# Shaping a nanobody against a bacterial GIY-YIG nuclease

The target is a bacterial GIY-YIG nuclease family protein, or possibly one domain of it, and the binder is a nanobody. Every structure and outcome described here is computed rather than measured. Residues are numbered sequentially along each chain, not by an antibody numbering scheme.

Target sequence: MYYLYVLKSLKDGKLYIGSTSDLRRRLSGHNEGKVQSTKTRTPFKLKYYEAYSAEKDTRRREAALKKDGRVPAQLKKRLSESLQ

Starting nanobody: QVQLQESGGGLEQPGGSLRLSCATSGVTFGILDIGWYRQAPGKQRELVATFYSGGTTYYADFVEGRFTISRDNAKNTVYLQMNGLRPEDTAVYYCHASRMPGRRGFVEDYWGQGTQVTVSS

Computed backbone of the complex, before any changes:
Amino acid sequence: MYYLYVLKSLKDGKLYIGSTSDLRRRLSGHNEGKVQSTKTRTPFKLKYYEAYSAEKDTRRREAALKKDGRVPAQLKKRLSESLQ
Amino acid sequence: QVQLQESGGGLEQPGGSLRLSCATSGVTFGILDIGWYRQAPGKQRELVATFYSGGTTYYADFVEGRFTISRDNAKNTVYLQMNGLRPEDTAVYYCHASRMPGRRGFVEDYWGQGTQVTVSS
């Protein structure tokens, strides 16, 4: 199982989009400062995810979200909500 | 349905200790993290400490080794042992859990009612 995921930094309030085959381990890695690209932005909170059986589908979805910026209006609105 | 109930707050002197408890129910699977946030008057709610589902823990920098998160799975309870209390620890402390609802979707957040911790100056 492969995951597209969206994190929100509790430090800067901005999103991070990634993919992984092990979502729980990857989240721990981000929050333990073990991921170079996000280590200065910890801690993170998972806000949204999608599970796929094929890695190619996950990577296609990740690329679409990063490249286009066109997130469905409902998803974008809910991702921008602050609960922290 | 997930329910969280905090207890153990109160009034303490600087240097004192409190142990917060969070009784959990309705939690079966899909939990990503469970832990503690706090909110002082006029401030934003901030993460204090949490367990990730893989068993690792996180502590905010301001904890400075003074607080310890722990759990008793037999009692479905998560604890925050707070030692070396300071006036700036004064806040409402909330138990919080994040849950994955299925194969995709928004993470669900669950909050307790909060318990007041007051540290006198």
């Amino acid at each position: 199982m492969y995951y597209l995921y969206v994190l929100k930094s509790l430090k800067d309030g901005k999103l991070y989009i990634g993919s992984t085959s092990d979502l729980r381990r990857r989240l721990s890695g981000h929050n333990e400062g073990k991921v170079q690209s996000t280590k200065t932005r910890t801690p993170f909170k998972l806000k949204y995810y999608e599970a796929y059986s094929a890695e190619k589908d996950t990577r296609r979805r990740e690329a679409a979200l990063k490249k286009d910026g066109r997130v469905p209006a409902q998803l974008k609105k809910r991702l921008s909500e602050s609960l922290q | 349905q997930v329910q969280l109930q905090e207890s153990g707050g109160g009034l303490e002197q600087p240097g004192g200790s409190l142990r917060l408890s969070c009784a959990t129910s309705g939690v079966t699977f899909g939990i990503l993290d469970i832990g503690w946030y706090r909110q002082a008057p006029g401030k934003q709610r901030e993460l204090v400490a949490t367990f990730y589902s893989g068993g690792t823990t996180y502590y905010a920098d301001f904890v400075e080794g003074r607080f310890t998160i722990s759990r008793d799975n037999a009692k479905n309870t998560v604890y925050l042992q707070m030692n070396g209390l300071r006036p700036e620890d004064t806040a409402v402390y909330y138990c919080h859990a994040s849950r994955m609802p299925g194969r995709r979707g928004f993470v669900e957040d669950y909050w307790g009612q909060g318990t007041q911790v007051t540290v006198s100056s």

The starting design lays its CDR3 loop along a target strand, with binder R103, G105 and V107 forming backbone hydrogen bonds to target A51, Y49 and K47. Binder F106 rests against target Y48, L75, R78 and L79, while binder S98 and D109 engage target K45. CDR1 and CDR2 meet a target helix at R24, N31 and E32, and binder L47 and Y58 touch target P43. Each variant is made from, and compared with, the best design so far, called the parent sequence.

1. The first variant combines L32->Y in CDR1 with H96->R in CDR3. Binder L32 lies against target R24 and L46, while H96 only grazes target K45. The variant is predicted to bind far worse, and no reliable binding arrangement emerges. Tyrosine may crowd the leucine's site, or arginine may repel the target lysine, but their effects cannot be separated.

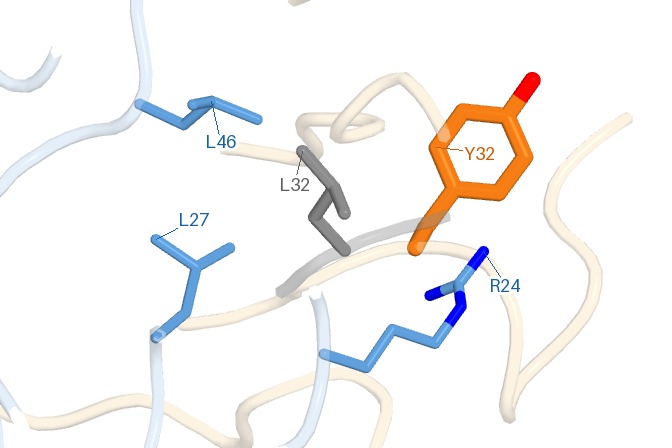
L32->Y beside target R24, L27 and L46, overlaid on the parent's pose, with the old side chain gray, the new one orange and target residues blue. Each close-up shows one of several predicted models, with close polar atoms joined by dashes; the text follows the consensus of the predictions, so the two can differ.

2. R103->F changes a CDR3 residue whose backbone bonds to target A51. The swap is predicted to be harmless, though no improvement. The bond survives and the ring touches target M1, suggesting that the main chain does the work here. The parent sequence stays.

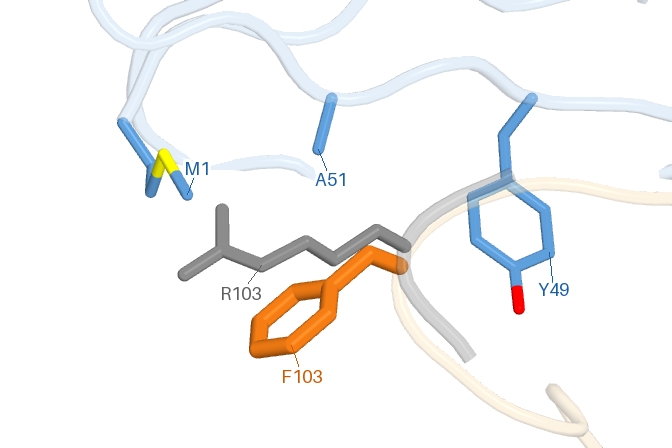
R103->F with target M1, Y49 and A51.

3. S53->D in CDR2 accompanies R104->H in CDR3. Binder S53 hydrogen-bonds to target R24, and R104 lies against target E50. Predicted affinity is essentially unchanged. The aspartate forms a salt bridge with target R24 and the histidine still touches target E50, but binder L32 loses its contact with that arginine. Gains and losses may cancel, and neither swap is kept.

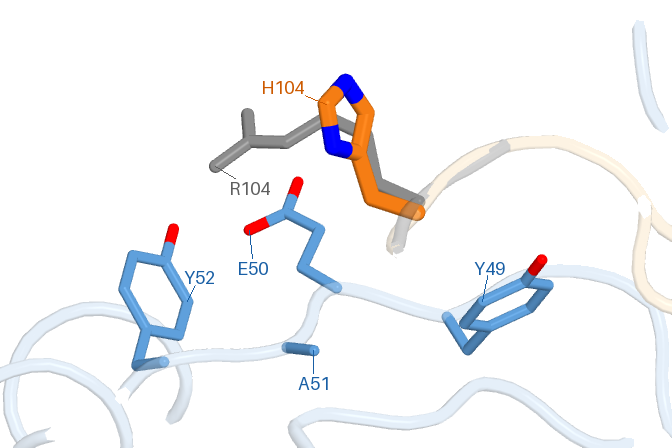
R104->H with target Y49, E50, A51 and Y52.

4. S98->Y and V107->Y both fall in CDR3. Binder S98 hydrogen-bonds to target K45, and V107 sits against target L46, K47 and Y49. The modelled interface deteriorates sharply, leaving no dependable pose. One or both rings may be too bulky for a loop lying so close to the strand.

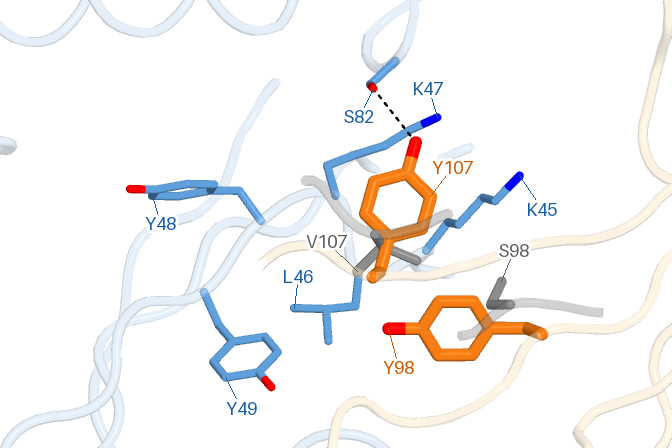
V107->Y and S98->Y with the target's K45 to Y49 segment and S82.

5. L32->E and V107->D replace two hydrophobic binder residues that both touch target L46. This variant comes out far behind in the prediction, with no convincing placement. Although basic target residues are nearby, burying acids against a leucine probably costs more than any attraction repays. Either swap could be responsible.

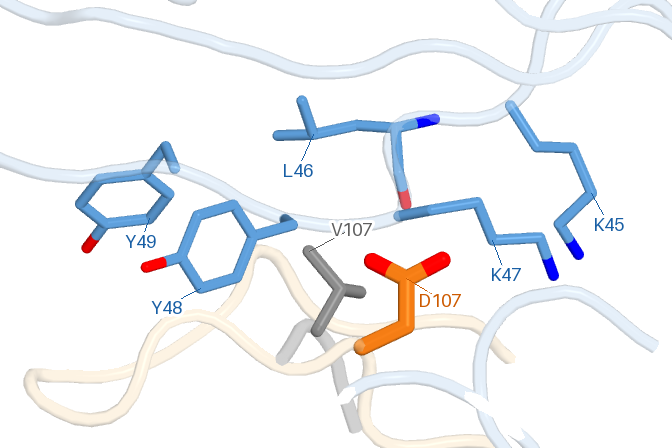
V107->D with target K45, L46, K47, Y48 and Y49.

6. R103->Q again changes the residue paired with the backbone of target A51. The prediction shows no real difference, and the parent sequence stands. Glutamine preserves the bond, as phenylalanine does, so the side chain appears to matter little.

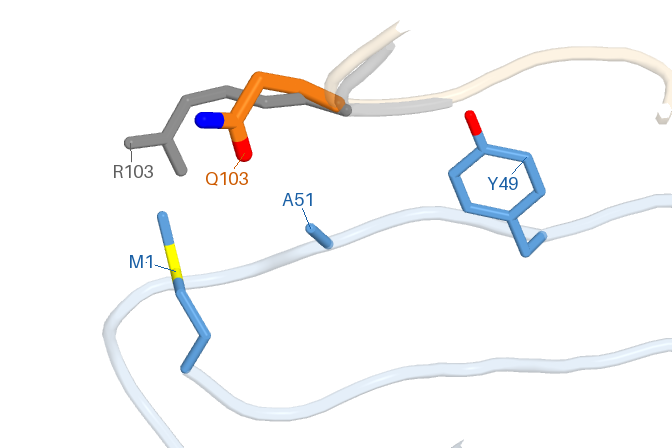
R103->Q with target M1, Y49 and A51.

7. R104->L alters the binder residue lying against target E50. Predicted affinity decreases. Leucine still touches the glutamate but offers neither positive charge nor hydrogen bonds. Since histidine is tolerated in variant 3, this position plausibly prefers a polar partner for the acid.

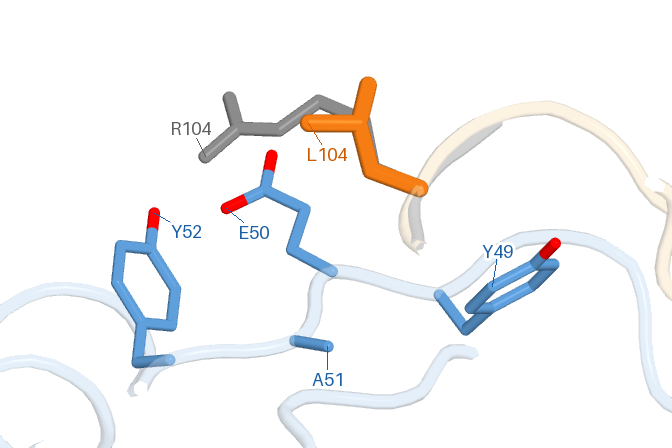
R104->L with target Y49, E50, A51 and Y52.

8. D109->Y replaces a CDR3 aspartate that forms a salt bridge with target K45. The modelled interface improves. The tyrosine lies against target K45 and L83 and hydrogen-bonds to the backbone of target L46. Meanwhile, binder D33 takes over the salt bridge and H96 gains a hydrogen bond to the same lysine. The likely benefit is added packing without leaving that charge unpaired. This variant becomes the parent sequence.

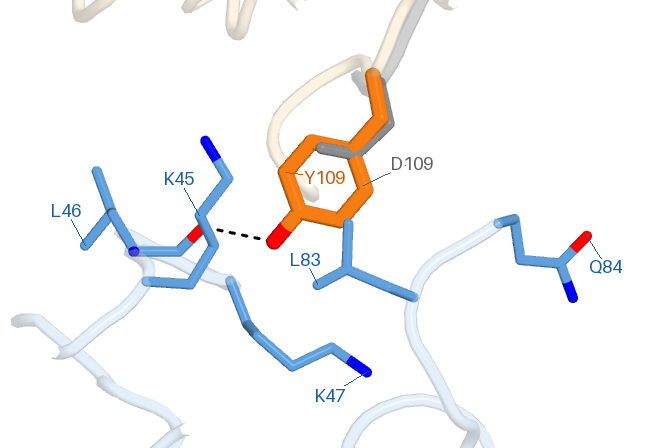
D109->Y with target K45, L46, K47, L83 and Q84.

9. R104->G is paired with F106->Y. In the current parent, binder R104 touches target E50 and hydrogen-bonds to target Y52, while F106 nestles among target Y48, L75, R78 and L79. The pair is predicted to be very harmful, and the complex cannot be modelled with confidence. Glycine removes contacts and may loosen the loop, while the added hydroxyl may not suit a largely hydrophobic site.

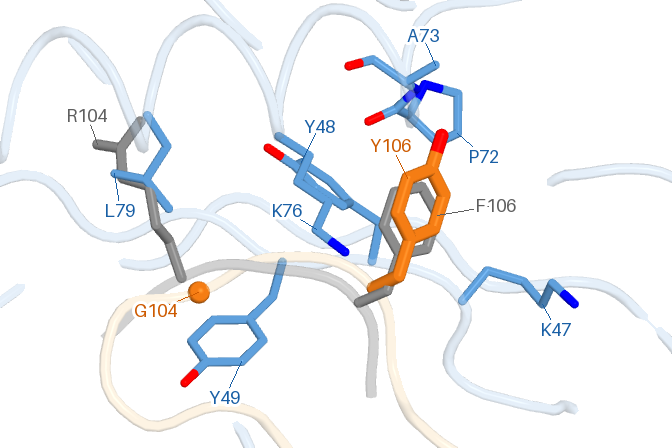
F106->Y and R104->G with target residues including K47, Y48, Y49 and L79.

10. T28->I in CDR1 and G54->S in CDR2 change two residues without consistent target contacts. The variant is predicted to bind better. Binder S54 now hydrogen-bonds to target S28, while binder I28 still makes no lasting contact. The new bond is a plausible explanation, but the swaps are not tested separately. Both enter the parent sequence.

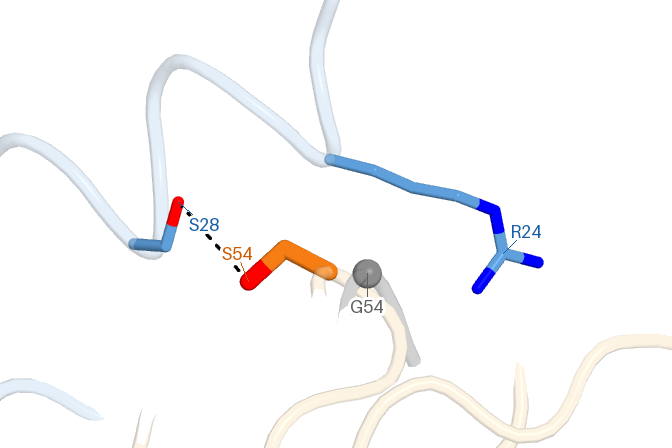
G54->S with target R24 and S28.

11. Y58->R in CDR2 comes with G105->P in CDR3. Binder Y58 rests on target P43, and G105 pairs with the backbone of target Y49. Predicted affinity decreases steeply, and no trustworthy pose remains. Proline lacks a backbone NH and could disrupt the strand pairing, although losing the aromatic ring may also contribute.

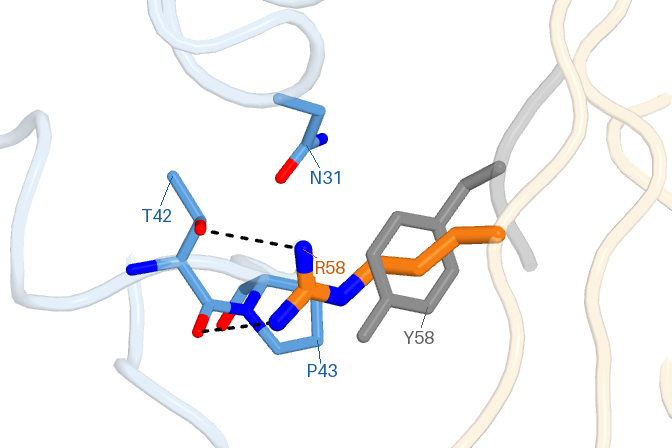
Y58->R with target N31, T42 and P43.

12. Y58->K is a single swap of the tyrosine touching target P43. It is predicted to be harmful. The lysine forms a salt bridge with target E32 instead, and contacts shift elsewhere: binder D33 pairs with target R24, while binder I31 and L32 lose their contacts. The new charge pairs apparently do not make up for the original seating.

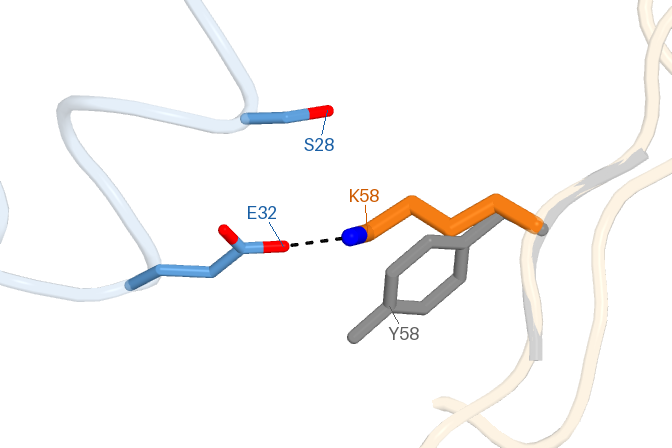
Y58->K with target S28 and E32, the parent overlaid on the variant's pose.

13. Y58->L puts an aliphatic side chain in place of the same ring on target P43. The variant falls far behind in the prediction. Leucine finds no stable contact, and binder I31 and L32 again lose theirs. Hydrophobicity alone seems insufficient, and the tyrosine's flat ring against the proline may help orient the whole nanobody.

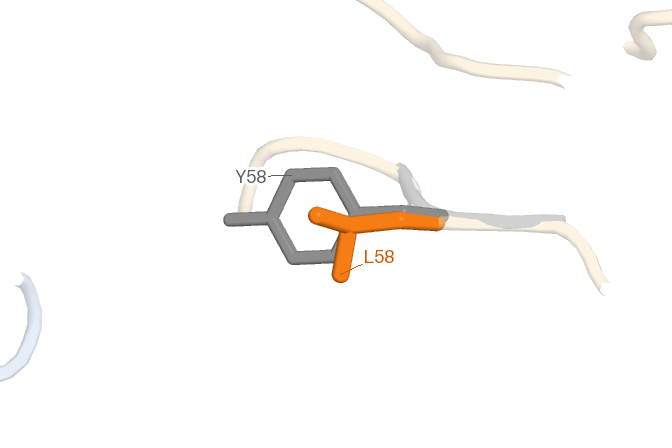
Y58->L, the parent overlaid on the variant's pose, with no target residue near enough to draw.

14. S53->D and S54->E replace serines that hydrogen-bond to target R24 and S28, respectively. The modelled interface is about as good as before. The aspartate forms a salt bridge with target R24, and the glutamate touches that arginine while bonding to target S28. As in variant 3, the extra salt bridge comes with no net gain, perhaps because water competes for it. The serines stay.

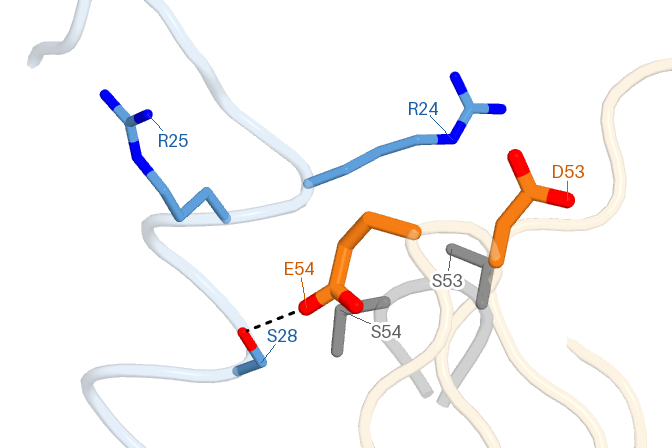
S54->E and S53->D with target R24, R25 and S28.

15. H96->W replaces the histidine that now hydrogen-bonds to target K45. The swap is predicted to be strongly harmful. Tryptophan makes no persistent target contact, binder D33 and S98 lose their bonds to the lysine, and binder L47 leaves target L10. The large ring probably disturbs the polar cluster around the lysine.

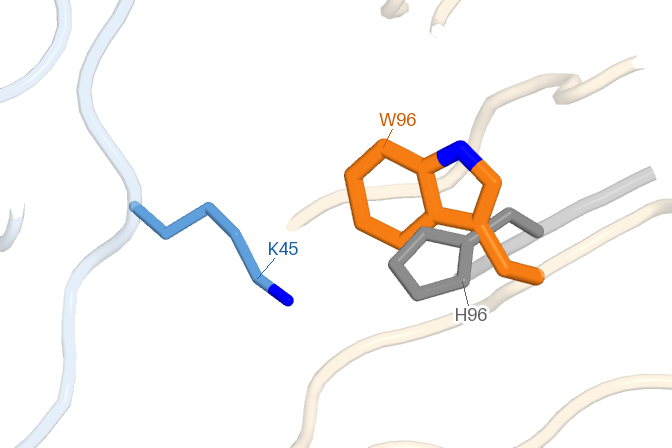
H96->W with target K45.

16. T56->A shortens a CDR2 residue that touches and hydrogen-bonds to target E32. Predicted affinity increases. Alanine keeps the contact but gives up the bond, and binder M100 loses a contact with target L46. The contacts do not explain the gain, though a smaller side chain may fit more easily. The swap joins the parent sequence.

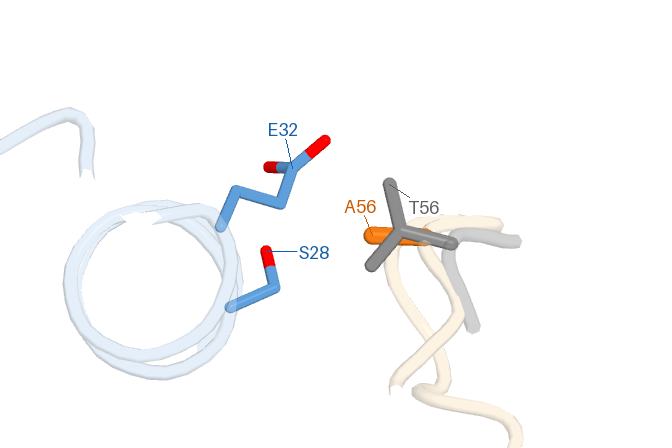
T56->A with target S28 and E32.

17. S98->I is combined with G105->S. Binder S98 hydrogen-bonds to target K45, and G105 to the backbone of target Y49. The variant is predicted to bind much worse, with no credible pose. Isoleucine cannot supply the serine's side-chain bond, and position 105 may lack room for any side chain. Either change could explain the loss.

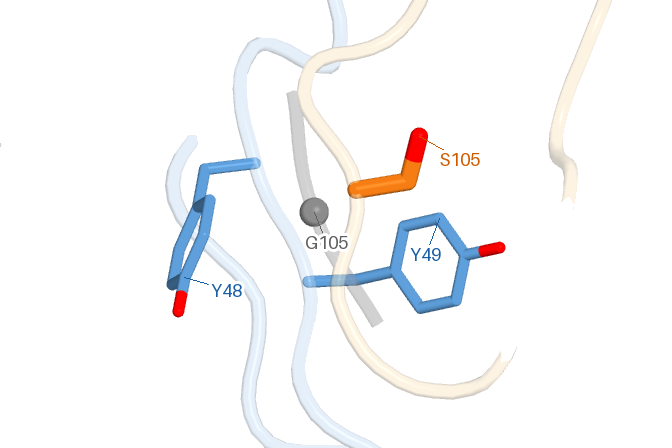
G105->S with target Y48 and Y49.

The best design is variant 16, which carries T28->I, G54->S, T56->A and D109->Y and is predicted to bind far better than the start. In its confidently modelled interface, binder R104 forms a salt bridge with target E50, although it also lies near the like-charged target R61. Binder Y109 and W111 both reach target Q84.

Final nanobody: QVQLQESGGGLEQPGGSLRLSCATSGVIFGILDIGWYRQAPGKQRELVATFYSSGATYYADFVEGRFTISRDNAKNTVYLQMNGLRPEDTAVYYCHASRMPGRRGFVEYYWGQGTQVTVSS

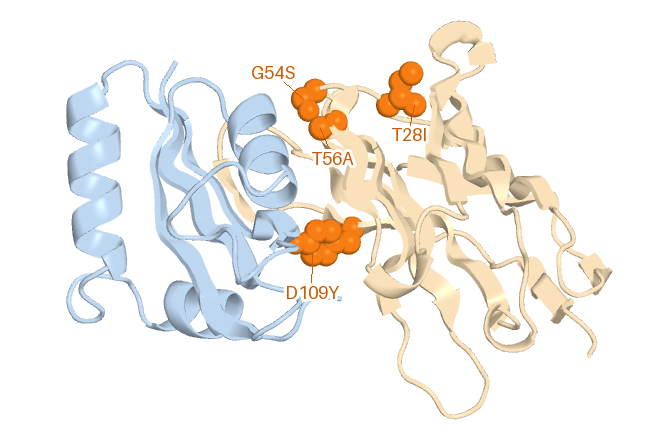
The whole final complex, with the target pale blue, the binder pale orange and side chains that differ from the start as orange spheres.

The predictions favor a CDR3 that pairs with the backbone of target K47, Y49 and A51. They support keeping binder G105, F106 and V107 along this strand and L32 against target L46, although these residues are changed only in pairs. Binder position 103 is permissive, whereas 104 appears to need a polar or basic side chain. Target K45 is best served by the polar cluster of binder D33, H96 and S98, with a tyrosine at 109 packed alongside. In CDR2, the predictions favor tyrosine at 58 against target P43, hydrogen-bonding residues at 53 and 54, and a small alanine at 56. They disfavor bulk at 96, leucine at 104, and trading the ring at 58 for a charged or aliphatic side chain. Acids aimed at target R24 are tolerated but bring no predicted advantage.